Client: The target is an aryl-sulfate sulfotransferase from Alphaproteobacteria: MRKRSLTISGHRTSIALEPAFWDALERMAASRGLTVPQLIARIDEERAEPNLSSSLRVAILGWALSERL

The starting nanobody, numbered sequentially along its chain, is: QVQLQESGGGTVQPGGSLKLSCSAAPERSTFINQMGWFRQAPGQEREFVAGINVYNGDAYYADSVKGRFTISRDNAMNAVYLQMNSVKAEDTAVYYCAARALDISGGNYEIKRYWGQGTQVTVSS

A model of the two together, with the target as the first chain:
Amino acid sequence: MRKRSLTISGHRTSIALEPAFWDALERMAASRGLTVPQLIARIDEERAEPNLSSSLRVAILGWALSERL
Amino acid sequence: QVQLQESGGGTVQPGGSLKLSCSAAPERSTFINQMGWFRQAPGQEREFVAGINVYNGDAYYADSVKGRFTISRDNAMNAVYLQMNSVKAEDTAVYYCAARALDISGGNYEIKRYWGQGTQVTVSS
Repeated sequence: MRKRSLTISGHRTSIALEPAFWDALERMAASRGLTVPQLIARIDEERAEPNLSSSLRVAILGWALSERL
Repeated sequence: QVQLQESGGGTVQPGGSLKLSCSAAPERSTFINQMGWFRQAPGQEREFVAGINVYNGDAYYADSVKGRFTISRDNAMNAVYLQMNSVKAEDTAVYYCAARALDISGGNYEIKRYWGQGTQVTVSS
């Protein structure tokens, strides 16, 4: 588990994720030309779940496991 | 939602080459993970041509175009290209850009497929 302190939508937030999820967030952000904090902000804005780390893992999983065209 | 816009269609002689482009404009809540091309000839169903996985960069092709067509992606621009070489009469079709994208709006986390309007490619002598 790796913790990062990030500024998300003007607020300091501490987020703990396994290293593989941090790598996947970086890949997902780069695919849109976003920074990791910008990507996290977009996921945070839309989440229905109370736990931000859980929301991030679910979004990463959905994005990474998509079927071929 | 994702807006997809194709360009580069036209007329080409058999054995010639043509390059198609597709640019994507995903909405704020939408994240593309597959992009590629389908085609549809008159009276036929839309068929897969080529795709690329945005996550790992793997390209994949229909058997009918393997070795002749190459898909590539511009990492910075949400754009893909289809290089069509050694074209044949049977490549005549409307070519559609396609994408699969994760939509996270409202916590939905839904994967959907999106289509462009199509660009005509005509292979004629």

Consultant: All structures and binding effects here are model predictions, so experiments might show something different.

Client: The first candidate changes the binder's Pro26 to Gly, Phe31 to Leu and Ile104 to Leu. On the target, Pro26 touches Arg32; Phe31 touches Met28, Arg32, Leu39 and Arg42; and Ile104 touches Ile43 and Glu46. Is this a predicted downgrade?

Consultant: Yes, a large one, with no reliable binding pose. Loop stiffness or hydrophobic fit may suffer, but the three effects can't be separated. The starting design remains the parent, the best so far.

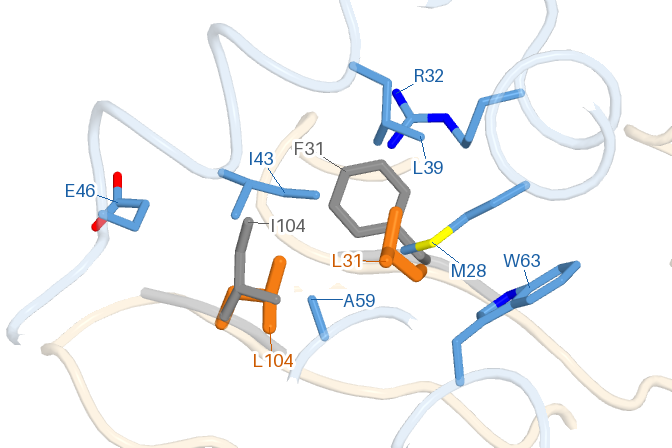
Phe31 to Leu and Ile104 to Leu, overlaid on the parent's pose near target Met28, Arg32 and Ile43, with old side chains gray, new ones orange and target residues blue. Only one of the repeated predictions is pictured each time, with dashes for its possible hydrogen bonds; the description keeps to bonds found in a majority of the models.

Client: In CDR2, Tyr60 lies against target Arg68 and hydrogen-bonds to the Leu69 backbone. Is Tyr60 to Gln predicted to be beneficial, detrimental or neutral?

Consultant: Detrimental. Gln still touches Arg68 but loses the hydrogen bond, probably for lack of reach. New backbone bonds from binder Gln34 don't compensate, so Tyr stays.

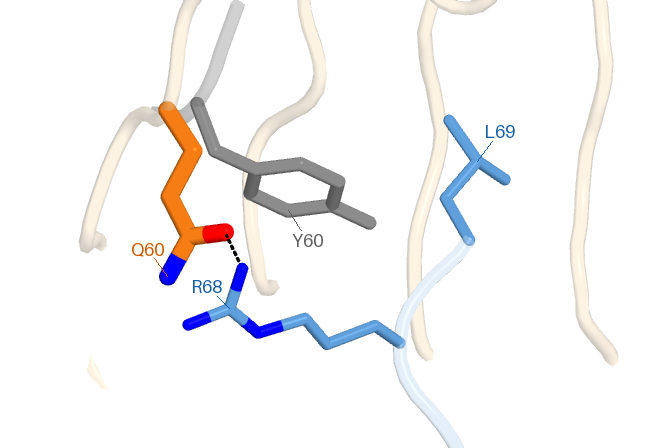
Tyr60 to Gln beside target Arg68 and Leu69.

Client: Next come Ser29 to Trp, Arg100 to Lys and Tyr109 to Phe. Ser29 has no stable contact, Arg100 bonds to the target's Arg68 backbone and touches Leu69, and Tyr109 covers Val58 and Ala59. Does modelled binding go up, down or stay flat?

Consultant: Sharply down, with no dependable pose. Added bulk, a lost guanidinium group or a lost hydroxyl could each be responsible.

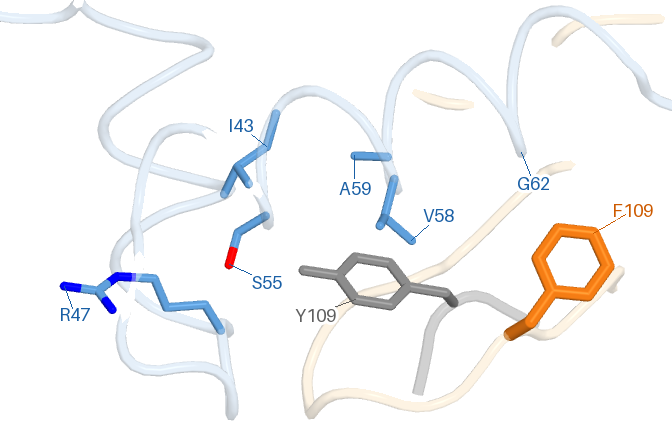
Tyr109 to Phe, overlaid on the parent's pose near target Val58 and Ala59.

Client: What's the predicted verdict on Phe31 to Lys alone, at the CDR1 position nestled among target Met28, Arg32, Leu39 and Arg42?

Consultant: Unfavorable: much weaker binding, and no convincing pose. Lys likely fails because it replaces a greasy ring with a positive charge between two arginines.

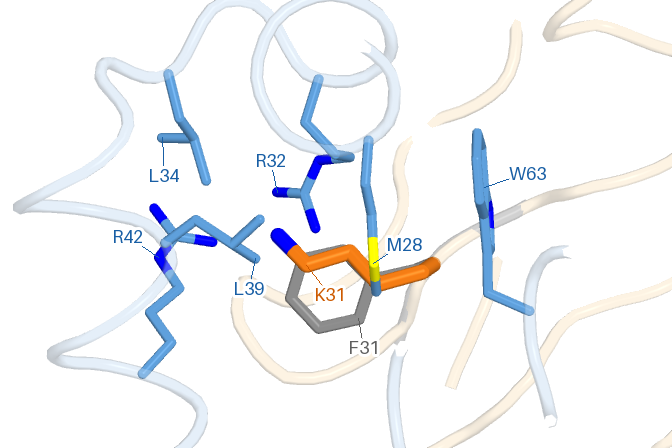
Phe31 to Lys, overlaid on the parent's pose among target Met28, Arg32, Leu39 and Arg42.

Client: Ile111 in CDR3 only grazes target Gly62 and Ser66. Should we expect Ile111 to Pro to be a downgrade?

Consultant: Yes, a severe one, leaving no trustworthy pose. Such light contacts don't explain it; proline may distort the loop's backbone.

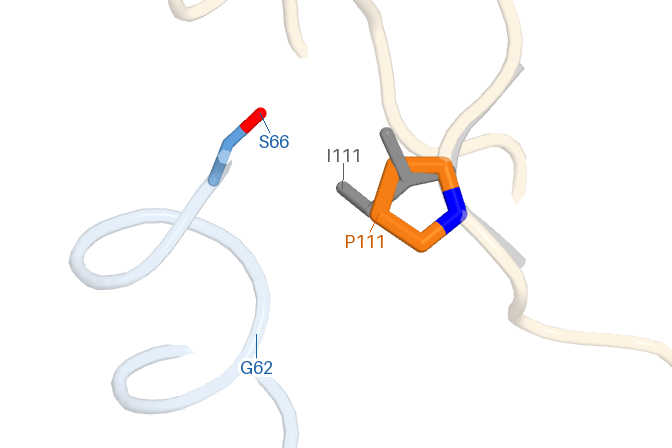
Ile111 to Pro, overlaid on the parent's pose near target Gly62 and Ser66.

Client: Now Tyr55 to Ala, Ser105 to Gly and Ile111 to Val. Tyr55 rests on target Arg27, Trp63 and Ala64, while Ser105 brushes Glu46 and Ile111 brushes Gly62 and Ser66. Which label does the prediction earn?

Consultant: Beneficial, and this becomes the parent. Ala55 keeps only Trp63, and the other two contacts stay light. Binder Pro26 gains a backbone bond to target Arg32, and binder Arg73 bonds to the backbone of target Ser31. Smaller side chains may let the binder settle better, though no single mutation can be credited.

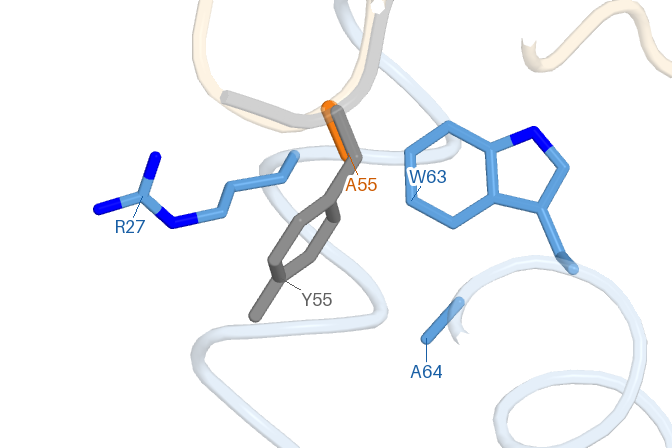
Tyr55 to Ala near target Arg27, Trp63 and Ala64.

Client: Ser29 now skims target Glu46, and Asn56 has no lasting contact. With Ser29 to Thr and Asn56 to Ser, is predicted binding up, down or flat?

Consultant: Up, and both carry forward. Thr29 packs against Glu46, while Ser56 stays clear. In this model binder Tyr109 gains contacts with Glu46 and Arg47, and binder Gly107 loses its backbone bond to Glu46. Thr's extra methyl may help, but it isn't tested alone.

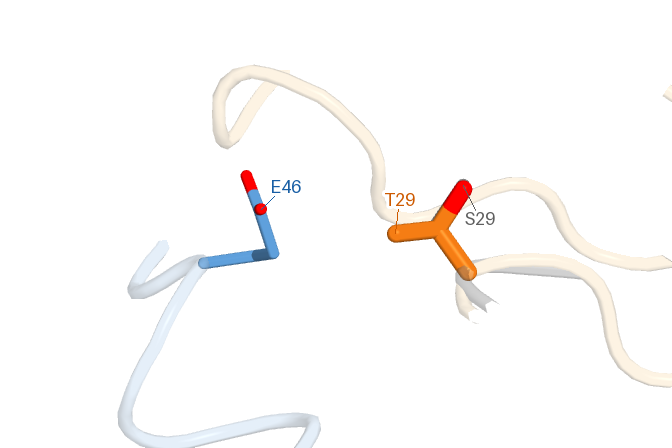
Ser29 to Thr beside target Glu46.

Client: Gln34 in CDR1 meets the target's last residues, Glu67, Arg68 and Leu69. What's the computed verdict on Gln34 to Ala?

Consultant: Favorable: stronger binding, and a new parent. Ala keeps Arg68 and Leu69, while binder Asn33 and Asn53 pick up Glu67, although binder Phe48 loses Leu69 and Arg100 loses a bond to Glu67. A shorter side chain probably gives this tail room to settle.

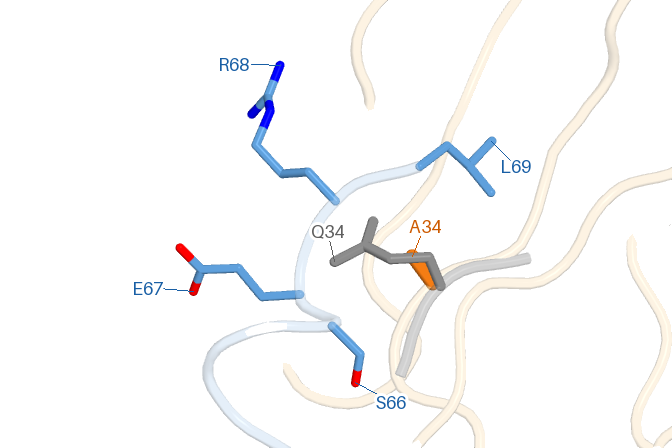
Gln34 to Ala beside target Glu67, Arg68 and Leu69.

Client: Take Arg28 to Ser, Thr30 to Ser and Gly105 to Glu. Arg28 forms a salt bridge with target Glu45, and both packs against and backbone-bonds to Arg42. Thr30's backbone bonds to Arg32, and Gly105 grazes Glu46. Is that a predicted step down?

Consultant: Yes, a steep one, without a credible pose. Losing the salt bridge and placing an acid near Glu46 are both plausible causes.

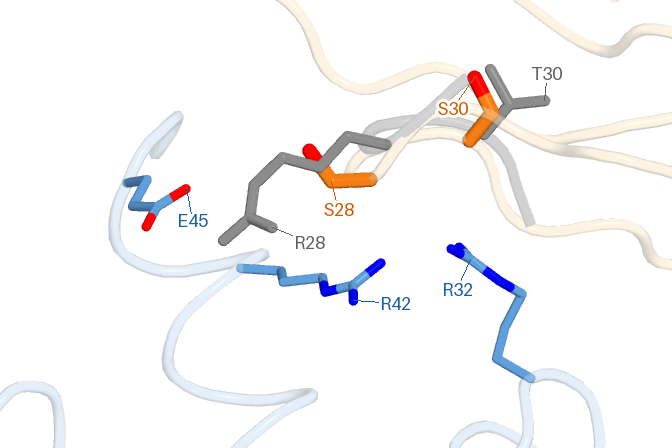
Arg28 to Ser and Thr30 to Ser near target Arg32, Arg42 and Glu45.

Client: Glu27's backbone bonds to target Arg32, and Ile104 sits against Ile43 and Glu46. How would you label the prediction for Glu27 to Asp with Ile104 to Ser?

Consultant: Strongly detrimental; no pose is reliable. Asp could keep a backbone bond, so I suspect the lost hydrophobic bulk at 104, though the pair leaves that open.

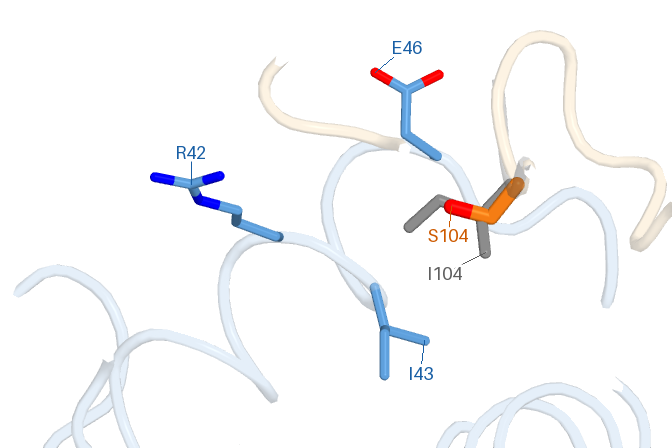
Ile104 to Ser, overlaid on the parent's pose near target Ile43 and Glu46.

Client: Thr30 holds target Arg32 through its backbone, and Lys112 makes no consistent contact. Up, down or flat in the model for Thr30 to Val with Lys112 to Arg?

Consultant: Flat, so the parent stands. Val keeps the bond and Arg112 finds no partner, which likely explains it.

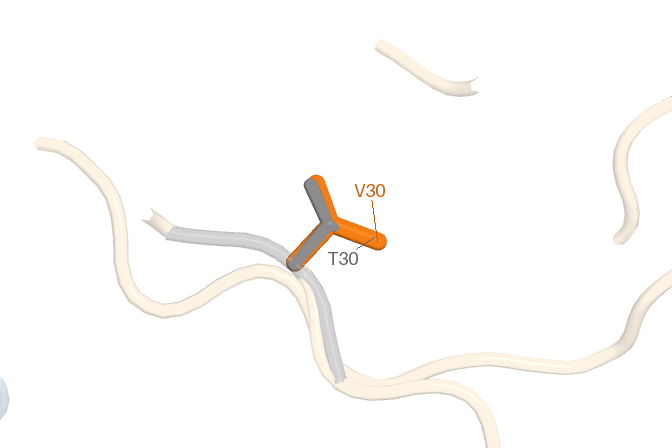
Thr30 to Val, with no target residue near enough to draw.

Client: And the predicted verdict on Thr30 to Val with Asp58 to Ser, a CDR2 position with no regular target contact?

Consultant: Indifferent: no real change, so neither is kept. The bond to Arg32 persists, and Ser58 stays unengaged. Binder Tyr109 slips off target Ala59 at no apparent cost.

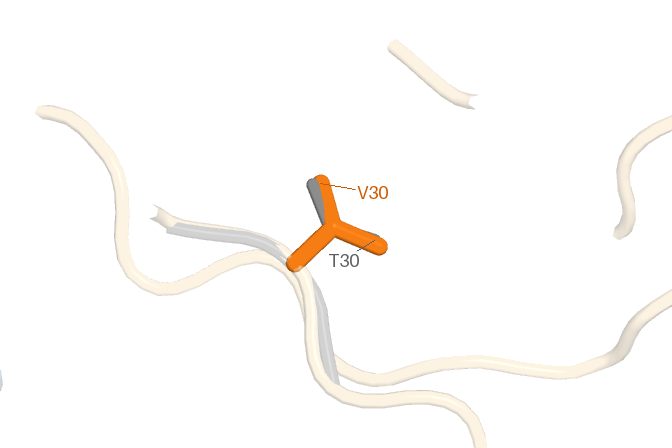
Thr30 to Val, shown without any nearby target residue.

Client: Consider Ala98 to Val, Tyr109 to His and Val111 to Asn. Ala98 brushes target Leu69, Tyr109 covers Val58 and Ala59, and Val111 now rests on Gly62 and Ser66. Is a downgrade expected?

Consultant: Yes, a large one. Val98 packs against Leu69 and Asn111 bonds to Ser66, but His109 loses Ala59, and binder Asn33 and Asn53 lose Glu67. Polar groups may suit this helix face poorly, or Val98 may crowd the tail.

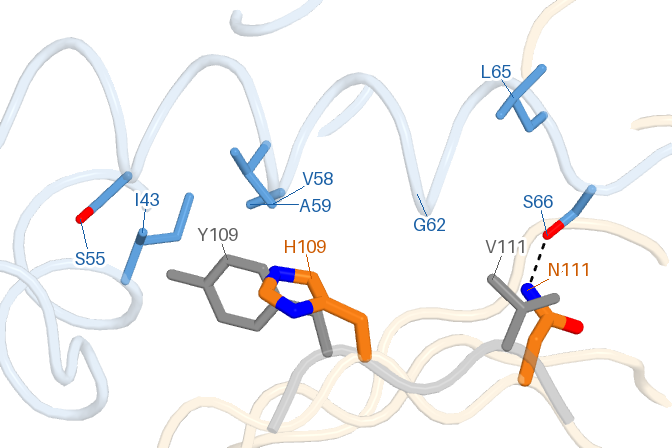
Tyr109 to His and Val111 to Asn along target Val58, Ala59, Gly62 and Ser66.

Client: What label does the model give Thr30 to Val by itself, at that backbone link to target Arg32?

Consultant: Neutral, and Thr stays. The link survives, and binder Tyr109 adds a contact with target Ser55. Thr's hydroxyl appears dispensable.

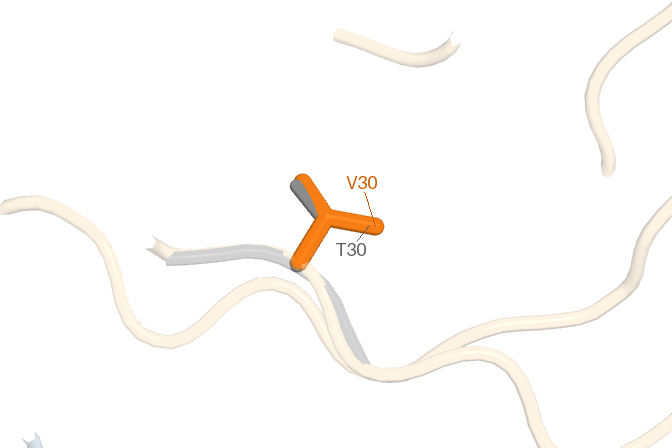
Thr30 to Val alone, with no target residue in drawing range.

Client: Leu102 in CDR3 lies against target Ala59, Gly62 and Trp63. Is predicted binding up, down or flat after Leu102 to Pro?

Consultant: Far down, with no settled pose. Proline probably can't fill Leu's space and may also bend the loop.

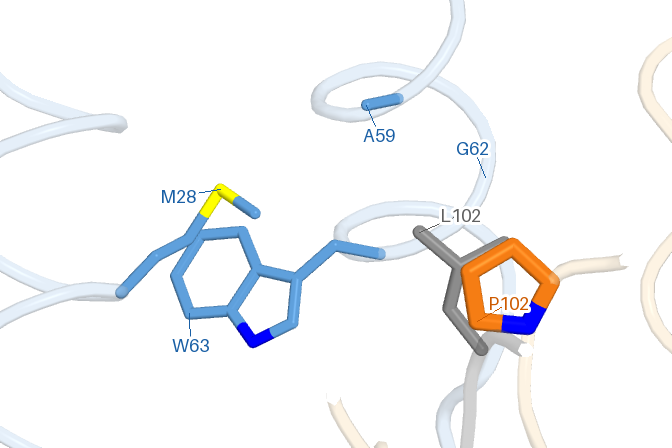
Leu102 to Pro near target Ala59, Gly62 and Trp63.

Client: Ala34 touches target Arg68 and Leu69. What's the modelled verdict on Ala34 to Thr?

Consultant: Indifferent, so Ala remains. Thr adds contact with Glu67 and binder Phe48 regains Leu69, but binder Asn53 loses its bond to Glu67. Thr, also shorter than the original Gln, seems small enough to fit.

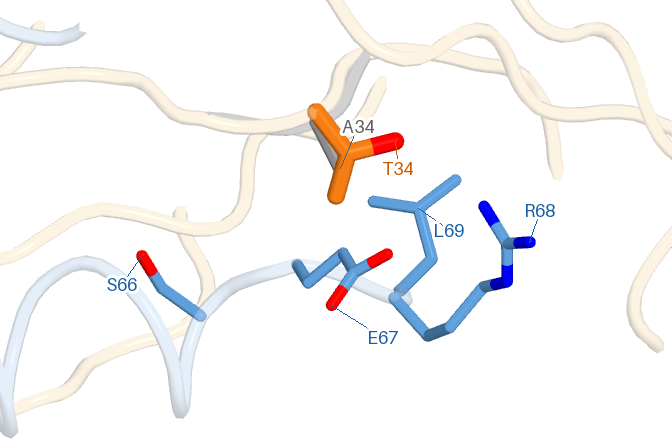
Ala34 to Thr beside target Glu67, Arg68 and Leu69.

Client: In the current parent's model, Gly106 and Gly107 both make backbone bonds to target Glu46. Is Gly106 to Asp with Gly107 to Leu a predicted downgrade?

Consultant: Yes, a major one, with no believable pose. This turn may need glycine's flexibility, and Asp could repel Glu46.

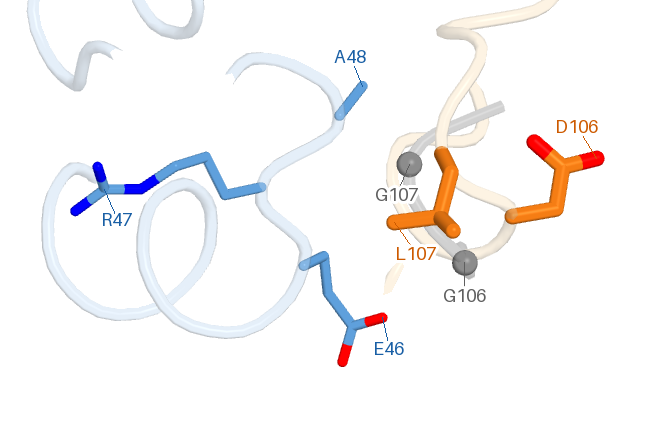
Gly106 to Asp and Gly107 to Leu near target Glu46, Arg47 and Ala48.

Client: Now Thr30 to Val, at the link to target Arg32, comes with Asn108 to Ser, which starts without a steady contact. Your predicted label?

Consultant: Neutral; the parent is unchanged. The link holds, and Ser108 stays free. Binder Ile104 gains packing with target Arg42 while Pro26 loses packing with Arg32, perhaps an even trade.

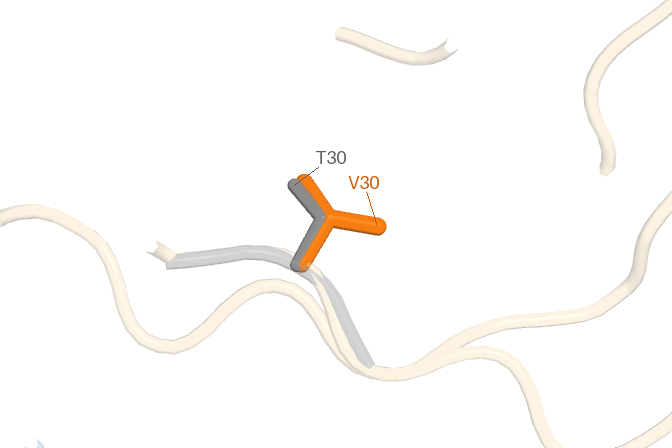
Thr30 to Val, with no target residue close enough to show.

Client: What about Leu102 to Phe, against target Ala59, Gly62 and Trp63? Up, down or flat in the prediction?

Consultant: Down by a wide margin. Phe touches the same three residues, but binder Ile32 loses its bond to Trp63, Phe31 loses Arg42 and Pro26 loses packing with Arg32. The larger ring probably pushes CDR1 out of place.

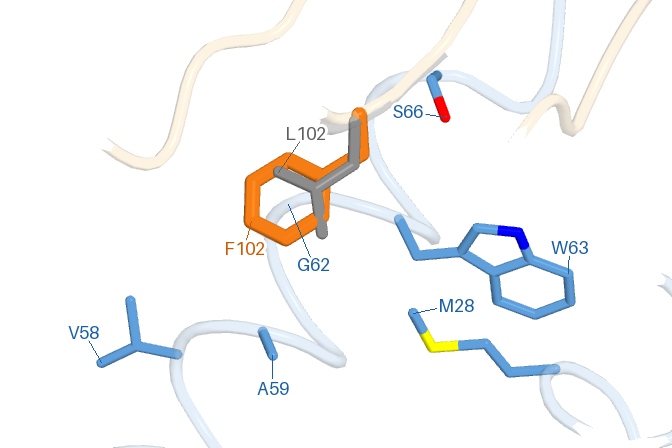
Leu102 to Phe against target Ala59, Gly62 and Trp63.

Client: Which design comes out best overall?

Consultant: The one carrying Ser29 to Thr, Gln34 to Ala, Tyr55 to Ala, Asn56 to Ser, Ser105 to Gly and Ile111 to Val. It is predicted to bind far better than the start, with a confidently modelled interface: QVQLQESGGGTVQPGGSLKLSCSAAPERTTFINAMGWFRQAPGQEREFVAGINVASGDAYYADSVKGRFTISRDNAMNAVYLQMNSVKAEDTAVYYCAARALDIGGGNYEVKRYWGQGTQVTVSS

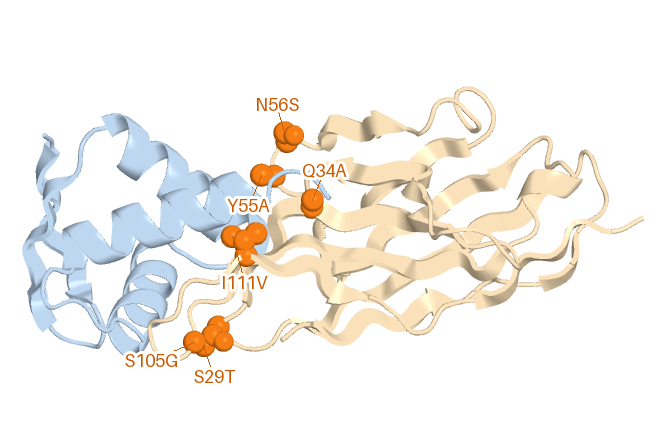
The final complex, with the target pale blue, the binder pale orange and the changed side chains as orange spheres.

Client: So what does this target want from a binder?

Consultant: The predictions favor hydrophobic side chains of the right size against its helices: Phe31 between target Met28 and Leu39, and Leu102 beside target Trp63. Ile104 on target Ile43 and Tyr109 on target Val58 and Ala59 also look worth keeping, though they are only changed in combinations.

At the target's tail, the predictions favor a small residue at binder position 34, with Tyr60 and probably Arg100 bonding to the target backbone. Binder Arg28 facing target Glu45, and Gly106 and Gly107 beside target Glu46, appear useful too, again on combined evidence. Binder positions 30, 58, 108 and 112 tolerate the mild changes tried.

The predictions argue against a positive charge at binder position 31, proline at 102 or 111, an aromatic ring at 102 and, less certainly, acids near target Glu46.